The site on this DUF892 family protein from Thermoleophilia posed a mixed chemical problem. Its largely helical surface combined small alanines and glycines with bulky hydrophobic side chains and charges of both signs, so a binder had to cover uneven nonpolar ground while accommodating the polar groups around it. Nothing here was measured: all structures and effects on binding were computed.

Target sequence: MARRPIDSYLNDHLAGATLGCDLAEHIRSMNEGTPLGEVMASVAAEIEKDRDTLRQLMQRLEISENRVKRAGGWVAEKVSRVKFSGLSSGEPELGTFMALEGLSLGIEGKADLWRALAQVTDEFAPVAALDLDELIARAESQRSVVERERMACARRALADS

Starting 81-residue minibinder: KKRKFSFKEVMKLAEEAAEEIEEVDDDDVVDVLDDYVDDFIEDYGLDSDDADEFTFYFAIFLGLRLFFPGIFYRYYNRYFH

The predicted pose of the binder on its target:
Amino acid sequence: MARRPIDSYLNDHLAGATLGCDLAEHIRSMNEGTPLGEVMASVAAEIEKDRDTLRQLMQRLEISENRVKRAGGWVAEKVSRVKFSGLSSGEPELGTFMALEGLSLGIEGKADLWRALAQVTDEFAPVAALDLDELIARAESQRSVVERERMACARRALADS
Amino acid sequence: KKRKFSFKEVMKLAEEAAEEIEEVDDDDVVDVLDDYVDDFIEDYGLDSDDADEFTFYFAIFLGLRLFFPGIFYRYYNRYFH
């Protein structure tokens, strides 16, 4: 029962990474056959790869993965499995825009994780073994892609009709 | 009588649900969240498609409240004034 601050910090980011994967996949599935869908497929794959890197780090630090808190699991299931027409809210562009913003900020949270870990490489050998500069650059690239898509729909989402 | 729902209503409900599940055993959380969703669907008379859309956005806002509360409150402040 190790309750070090880094244990909780990494577990929280693992939960967030899972939500990010599921959110990107949801956007992909709702936009299948379009450029946005193709972009989200790529983003989901990249987030999944970085989540695996985080899992490997946690294994090397001997941090048990918390069972995903039931709330996190419930959220991930609903986000990944629920499909709808988008007509009920009357604001389908706003929904897409908000989902993209959530994803964008989640990726920035991942960049913040790597930046924070860069401050403790002397404390944890498994952290020092990571190419943290590359992991940060990956997160910045992923966010840039998501932000480009979010900006492409911003007028439709935010302007009065 | 069927009611439309707004993102403002969904965010408010997600905030309430987040507060409640912090006070219950983790084993009860799924039932509590399912009850929030089922109660809203019944109260608003949502059909299947509307219920699925509500459930998706409720889950998104709940996830934001739990893991990224700064983002949640940025949107919350946009819709509440």

Each trial made replacements in the binder and was compared with the reference, the best design up to that point. Replacements made together shared one outcome, so their individual roles could only be inferred.

## Trial 1

When Phe56Tyr, Phe67Tyr and Tyr75Asn were introduced, predicted binding was impaired. The binder shifted, and its Tyr56 kept target Val79 and Val82 but exchanged His26 and Phe84 for Lys83. Binder Tyr67 added hydrogen bonds to the target backbone at Val68 and Gly72, while the shorter Asn75 gave up target Met98 and Glu101. The new polar bonds apparently did not offset the losses, which extended to target Ser88 and Ser89.

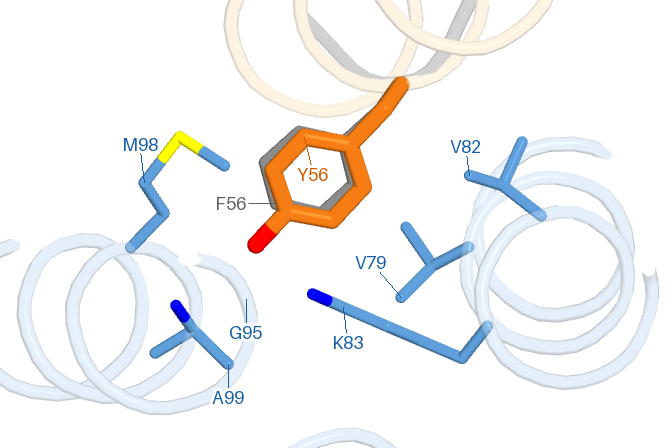
Phe56Tyr near target Val79, Val82 and Lys83, with the old binder laid onto the new pose and the old side chain gray, the new one orange and target residues blue. Only one of the repeated predictions is pictured each time, with dashes for its possible hydrogen bonds; only those that persist from model to model count as bonds in the text.

## Trial 2

Compared with the reference, Phe5Tyr, Phe7Val and Leu62Val gave weaker predicted binding. The variant could not be placed reliably, leaving its contacts unknown. In the reference, binder Phe5 lay against target Ser88, Phe7 covered a patch including Leu94 and Met98, and Leu62 met Trp74 and Val75. The smaller valines may have left these hydrophobic surfaces underfilled.

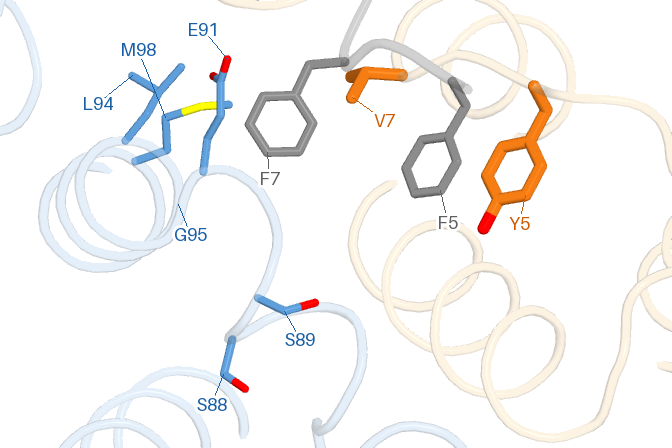
Phe7Val and Phe5Tyr with target Ser88, Ser89, Leu94 and Met98.

## Trial 3

For Asp27Pro with Tyr57Leu, predicted affinity declined from the reference. No dependable binding geometry emerged. Binder Asp27 had formed a salt bridge with target Arg70, which proline cannot do, and Tyr57 had rested on target Phe84. Loss of the charge, loss of the aromatic ring or proline's constraint on the second helix could each have contributed.

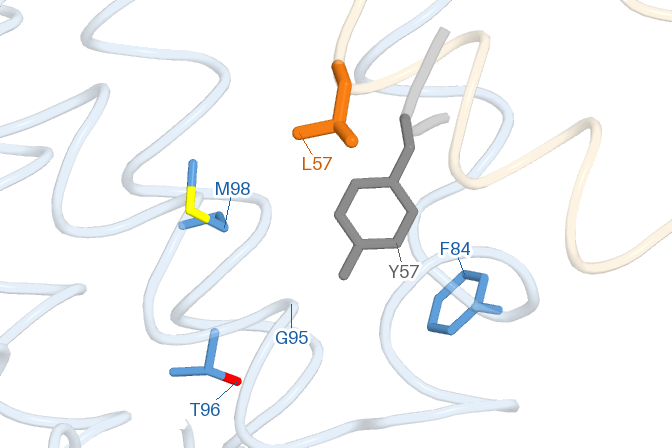
Tyr57Leu with target Phe84, Gly95 and Met98.

## Trial 4

The Asp26Thr, Leu62Ile and Arg78Lys variant was predicted to bind the target far worse. Its position was uncertain. Binder Asp26 had paired with target Arg70, whereas Arg78 had only grazed target Leu158. Like valine earlier, isoleucine at binder position 62 branches next to the backbone, which may suit the helix and its fit against target Trp74 and Val75 less well than leucine.

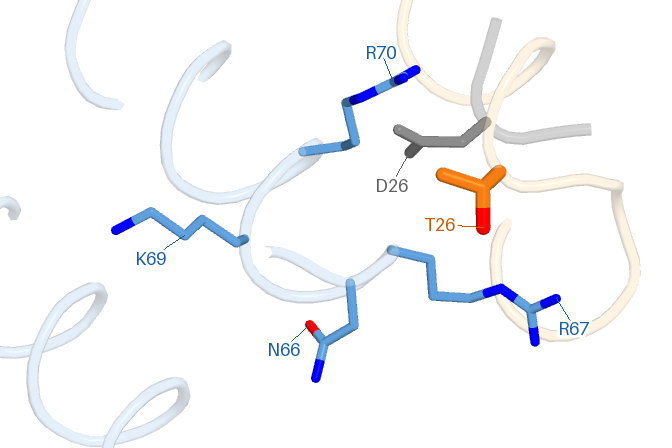
Asp26Thr with target Asn66, Lys69 and Arg70.

## Trial 5

According to the prediction, the Phe7Lys, Asp52Gln and Phe56Leu variant bound far worse than the reference. The complex could not be modelled with confidence. Lysine brought a charge to the binder position facing target Leu94 and Met98, and leucine removed the ring that had spanned target His26, Val79, Val82 and Phe84. Both seemed likelier causes than the change at binder Asp52, which had met only target Val82.

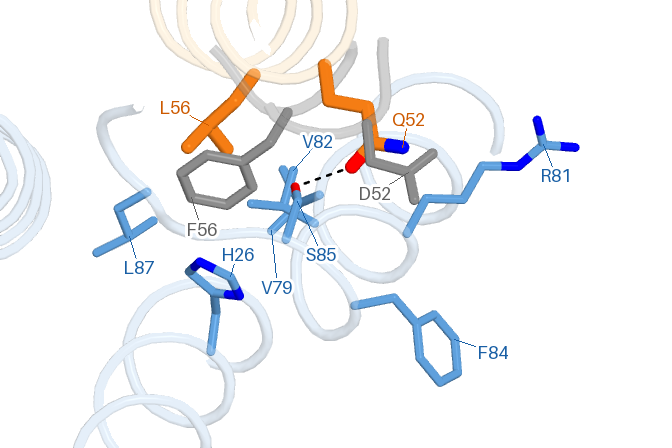
Phe56Leu and Asp52Gln with target His26, Val79, Val82 and Phe84.

## Trial 6

With Asp27Asn, Val37Asn and Tyr75Gln, the binder's predicted hold on the target loosened greatly. No trustworthy pose was obtained. The replacements neutralized a partner of target Arg70, put a polar amide where binder Val37 had touched target Trp74, and removed the ring beside target Met98 and Glu101. Their separate costs could not be resolved.

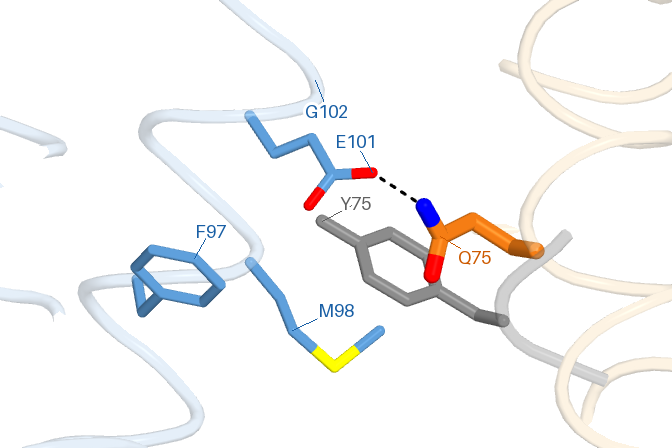
Tyr75Gln with target Met98, Glu101 and Gly102.

## Trial 7

When Thr55Ile and Ile60Asn were introduced, predicted binding was severely impaired. The binder's placement was again unreliable. Its Thr55 had lain along target Lys78, and its Ile60 against target Leu23 and Val79. Burying an amide among hydrocarbon side chains is usually costly, making Asn60 a plausible cause, although the added bulk at position 55 could also have mattered.

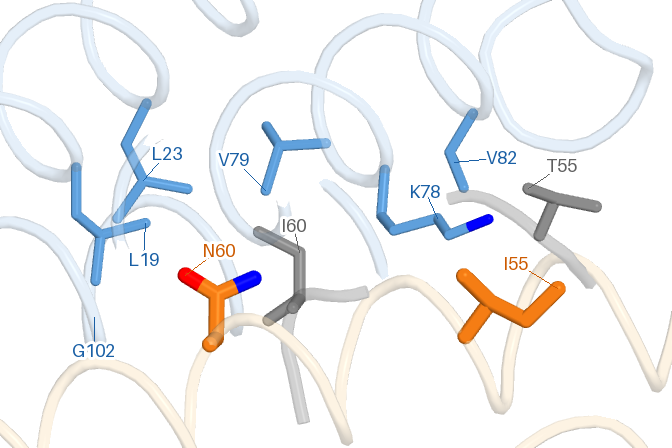
Ile60Asn and Thr55Ile with target Leu23, Lys78 and Val79.

## Trial 8

Against the reference, Asp34Phe, Tyr57Met and Phe61Met gave much weaker predicted binding. The model settled on no credible arrangement. Binder Asp34 had hydrogen-bonded to target Trp74, an interaction unavailable to a phenylalanine side chain. Flexible methionines also replaced the rings that had met target Phe84 and Met98, so the contacts did not point to a single cause.

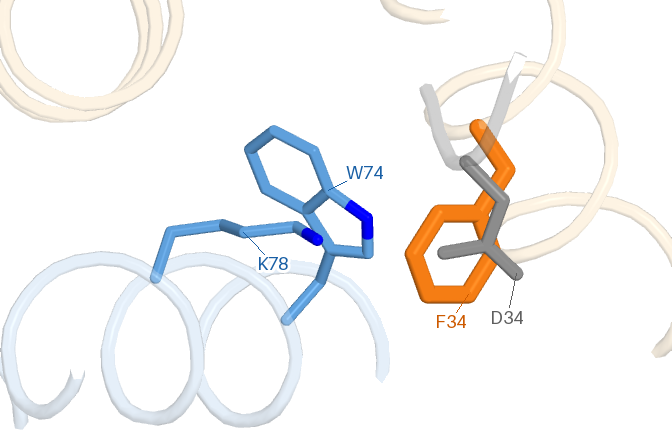
Asp34Phe with target Trp74 and Lys78.

## Trial 9

For Lys1His, Phe61Val and Tyr75His, predicted affinity improved greatly over the reference. Binder position 1 had no lasting target contact before or after. Val61 relinquished target Met98, and His75 left Met98 and Glu101 for Leu105. Elsewhere, binder Phe56 gained target Ala99, Tyr57 gained Met98 and Leu64 gained Leu105, suggesting that reduced bulk let the third helix seat more closely. Smaller residues at 61 or 75 had not sufficed in earlier combinations, however.

The gain came despite losing the salt bridge from binder Asp26 to target Arg70 and contacts with target Ser88 and Ser89. All three replacements entered the reference.

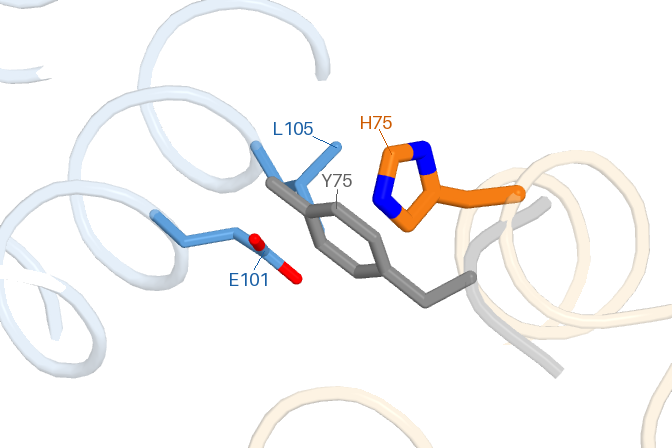
Tyr75His with target Glu101 and Leu105, the old binder laid onto the new pose.

## Trial 10

The Glu53Leu and Phe68Tyr variant was predicted to bind the target far better. Binder Glu53 had sat against target Phe84, close to the like charge of target Glu91. Leucine removed that likely repulsion, kept Phe84 and reached target Leu94 and Met98. Binder Tyr68 preserved the ring's packing against target His13, Gly16, Gly106 and Gly109, where the glycines leave room for a broad side chain, and added a hydrogen bond to the Gly16 backbone.

Binder Tyr57 also gained a hydrogen bond to target Glu101. Either replacement could have driven the improvement, and both were carried forward.

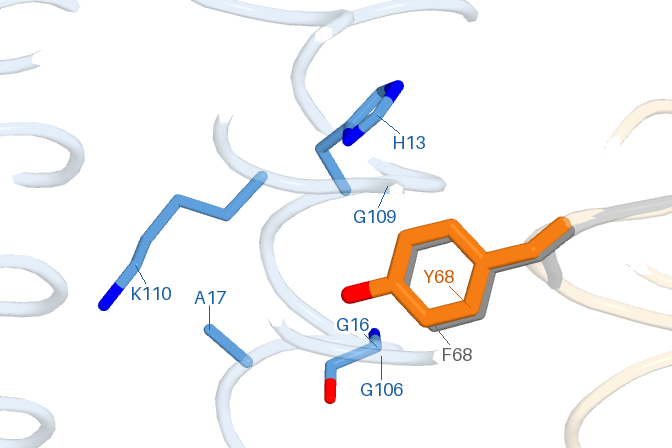
Phe68Tyr with target His13, Gly16, Gly106 and Gly109.

## Trial 11

According to the prediction, the Asp26Pro and Phe67Leu variant bound far worse than the reference. Binder Pro26 retained only a backbone hydrogen bond to target Arg70. Leu67 kept target Ala15 but traded Gly16 and Leu19 for Asp12, suggesting that a flat ring covered this surface better. Binder Leu53 also lost target Phe84, and Tyr57 lost its bond to target Glu101.

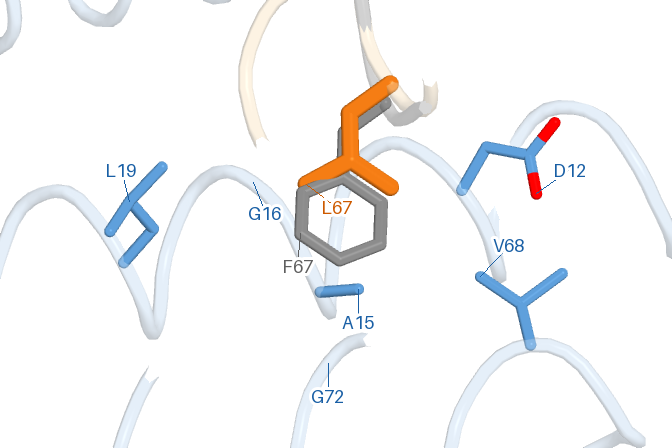
Phe67Leu with target Asp12, Ala15, Gly16 and Leu19.

## Trial 12

With Phe56Ile, Tyr57Asn and Leu66Pro, the predicted hold on the target loosened sharply. The pose moved, and binder Ile56 touched only target Lys83, abandoning the pocket around Val79 and Phe84. Binder Asn57 reached neither target Met98 nor Glu101. Pro66, which may have distorted the third helix, met target Asp12, whereas leucine had skimmed Ala71 and Val75. New contacts with target Gly16, Leu19 and Val75 evidently did not compensate.

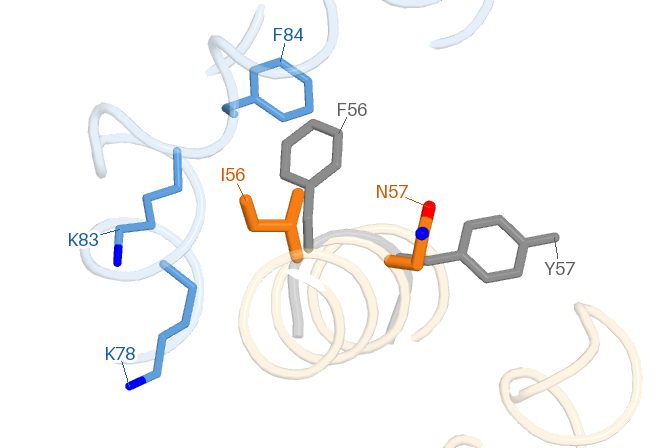
Phe56Ile and Tyr57Asn with target Lys78, Lys83 and Phe84, the old binder laid onto the new pose.

## Trial 13

When Ile21Ala, Leu33Met and Ala59Leu were introduced, predicted binding was impaired. Binder position 21 remained marginal to target Ala71, while Met33 kept target Trp74 but lost Ala71. Binder Leu59 extended from target Lys78 to Trp74 and Val79, yet Asp26 and Asp27 both lost target Arg70. The added bulk may have improved local packing at the expense of displacing the second helix.

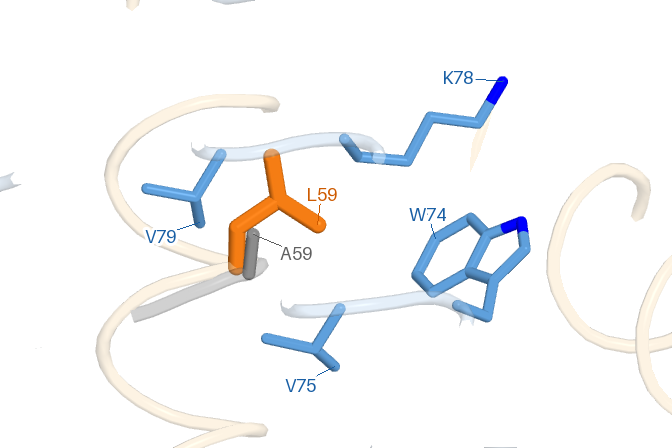
Ala59Leu with target Trp74, Lys78 and Val79.

## Trial 14

Compared with the reference, Asp26Glu and Arg78His gave roughly equivalent predicted binding. Binder Glu26 reproduced aspartate's packing against target Arg70 and its hydrogen bond to that residue's backbone, so the longer acid appeared to be tolerated. Neither residue at binder position 78 engaged the target persistently. The reference was retained.

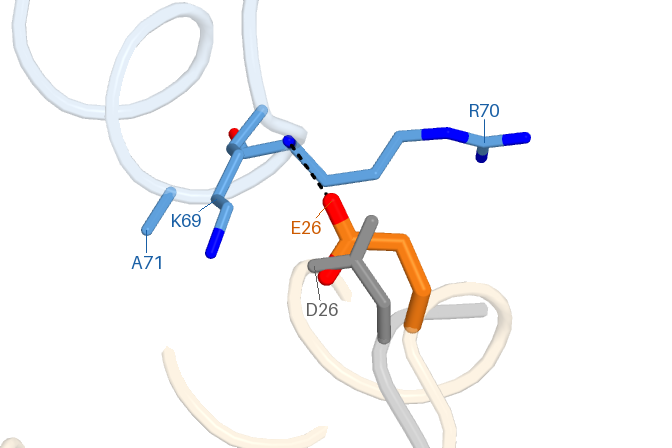
Asp26Glu with target Lys69, Arg70 and Ala71.

## Trial 15

For Lys2Arg with Phe7Tyr, predicted affinity showed no real departure from the reference, which stayed in place. Binder position 2 remained outside the interface. Tyr7 kept target Met98 but lost Leu94 and Leu158, suggesting that a ring against Met98 was enough at this position.

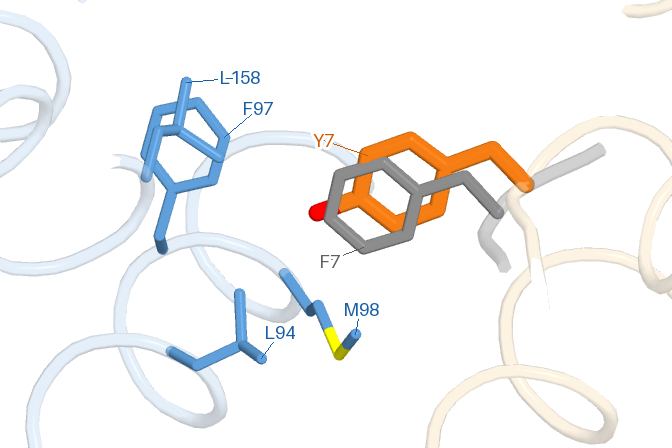
Phe7Tyr with target Leu94, Met98 and Leu158.

## Trial 16

The Asp26Glu and Asp49Gly variant was predicted to bind about as well as the reference and was not adopted. Binder Glu26 again preserved the interactions with target Arg70. Gly49 lost the hydrogen bond to target Ser85, while binder Ile60 gained target Ala99. The bond to Ser85 therefore seemed dispensable, unless the new packing had offset its loss.

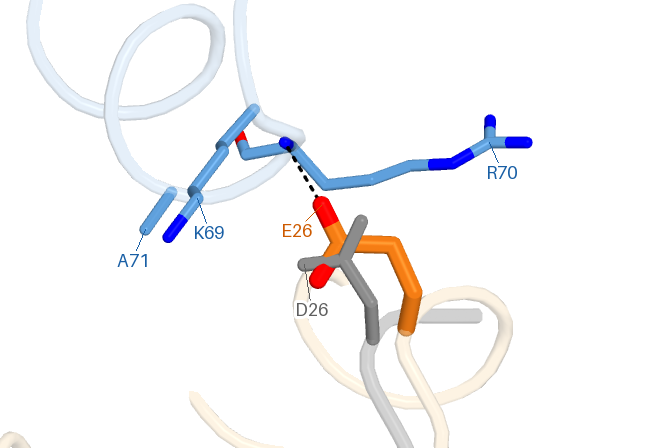
Asp26Glu beside target Arg70 and its neighbors Lys69 and Ala71.

## Trial 17

According to the prediction, the Asp26Glu, Asp52Lys and Ile71Val variant bound much like the reference, which was kept. Binder Glu26 behaved as before, and Lys52 only brushed target Val82, Lys83 and Leu87, where aspartate had packed against Val82. Binder Val71 held target Leu105 and Glu108 but lost Gly109, and Asp49 gained a hydrogen bond to target Ser88. Tolerance of the charge reversal suggested a peripheral role for position 52.

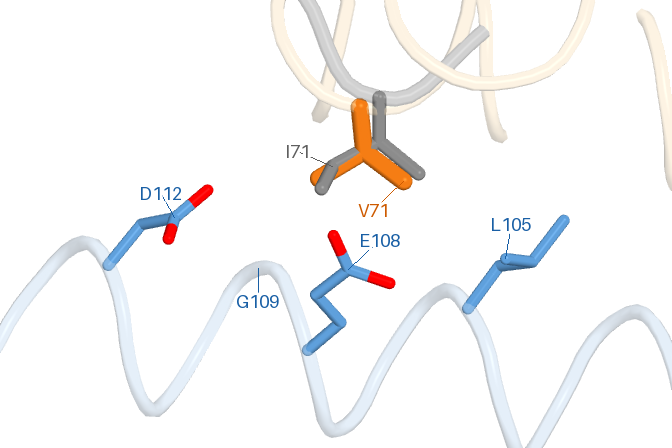
Ile71Val with target Leu105, Glu108 and Gly109.

## The resulting design and the target's preferences

The best design came from trial 10 and carried Lys1His, Glu53Leu, Phe61Val, Phe68Tyr and Tyr75His. Its interface was modelled with confidence, and its predicted binding far exceeded that of the start.

Final sequence: HKRKFSFKEVMKLAEEAAEEIEEVDDDDVVDVLDDYVDDFIEDYGLDSDDADLFTFYFAIVLGLRLFYPGIFYRHYNRYFH

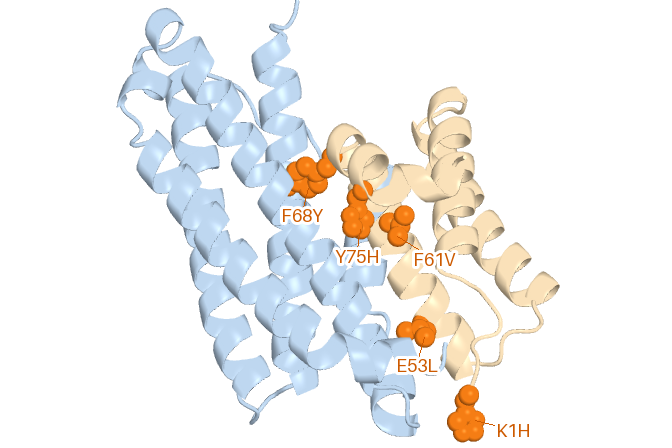
The whole final complex, with the target pale blue, the binder pale orange and side chains that differ from the start as orange spheres.

The predictions favored an interface centered on the binder's hydrophobic third helix. Binder Phe56 filled the pocket around target Val79 and Phe84, Leu53 and Ile60 met nonpolar neighbors, Leu62 lay against target Trp74 and Val75, and Phe67 covered target Ala15, Gly16 and Leu19. Tyrosine suited binder positions 57 and 68, where packing came with a hydrogen bond to target Glu101 or the Gly16 backbone. Val61 and His75 were favored in combination, and position 7 accepted either phenylalanine or tyrosine against target Met98.

Around this center, the favored design kept nonpolar binder residues 30, 33 and 37 against target Trp74, with Asp34 hydrogen-bonded to it. Binder Asp27 paired with target Arg70, and Arg74 with target Glu108 and Asp112. Position 26 accepted either acid, and positions 49, 52 and 71 tolerated the changes made in trials 16 and 17.

The predictions argued against an acid at binder position 53, polar residues at 37 or 60, valine or isoleucine at 62, extra bulk at 59, prolines at 26, 27 or 66, and removal of the rings at 7, 56, 57 or 67. Each of these cautions rested on replacements made in combination.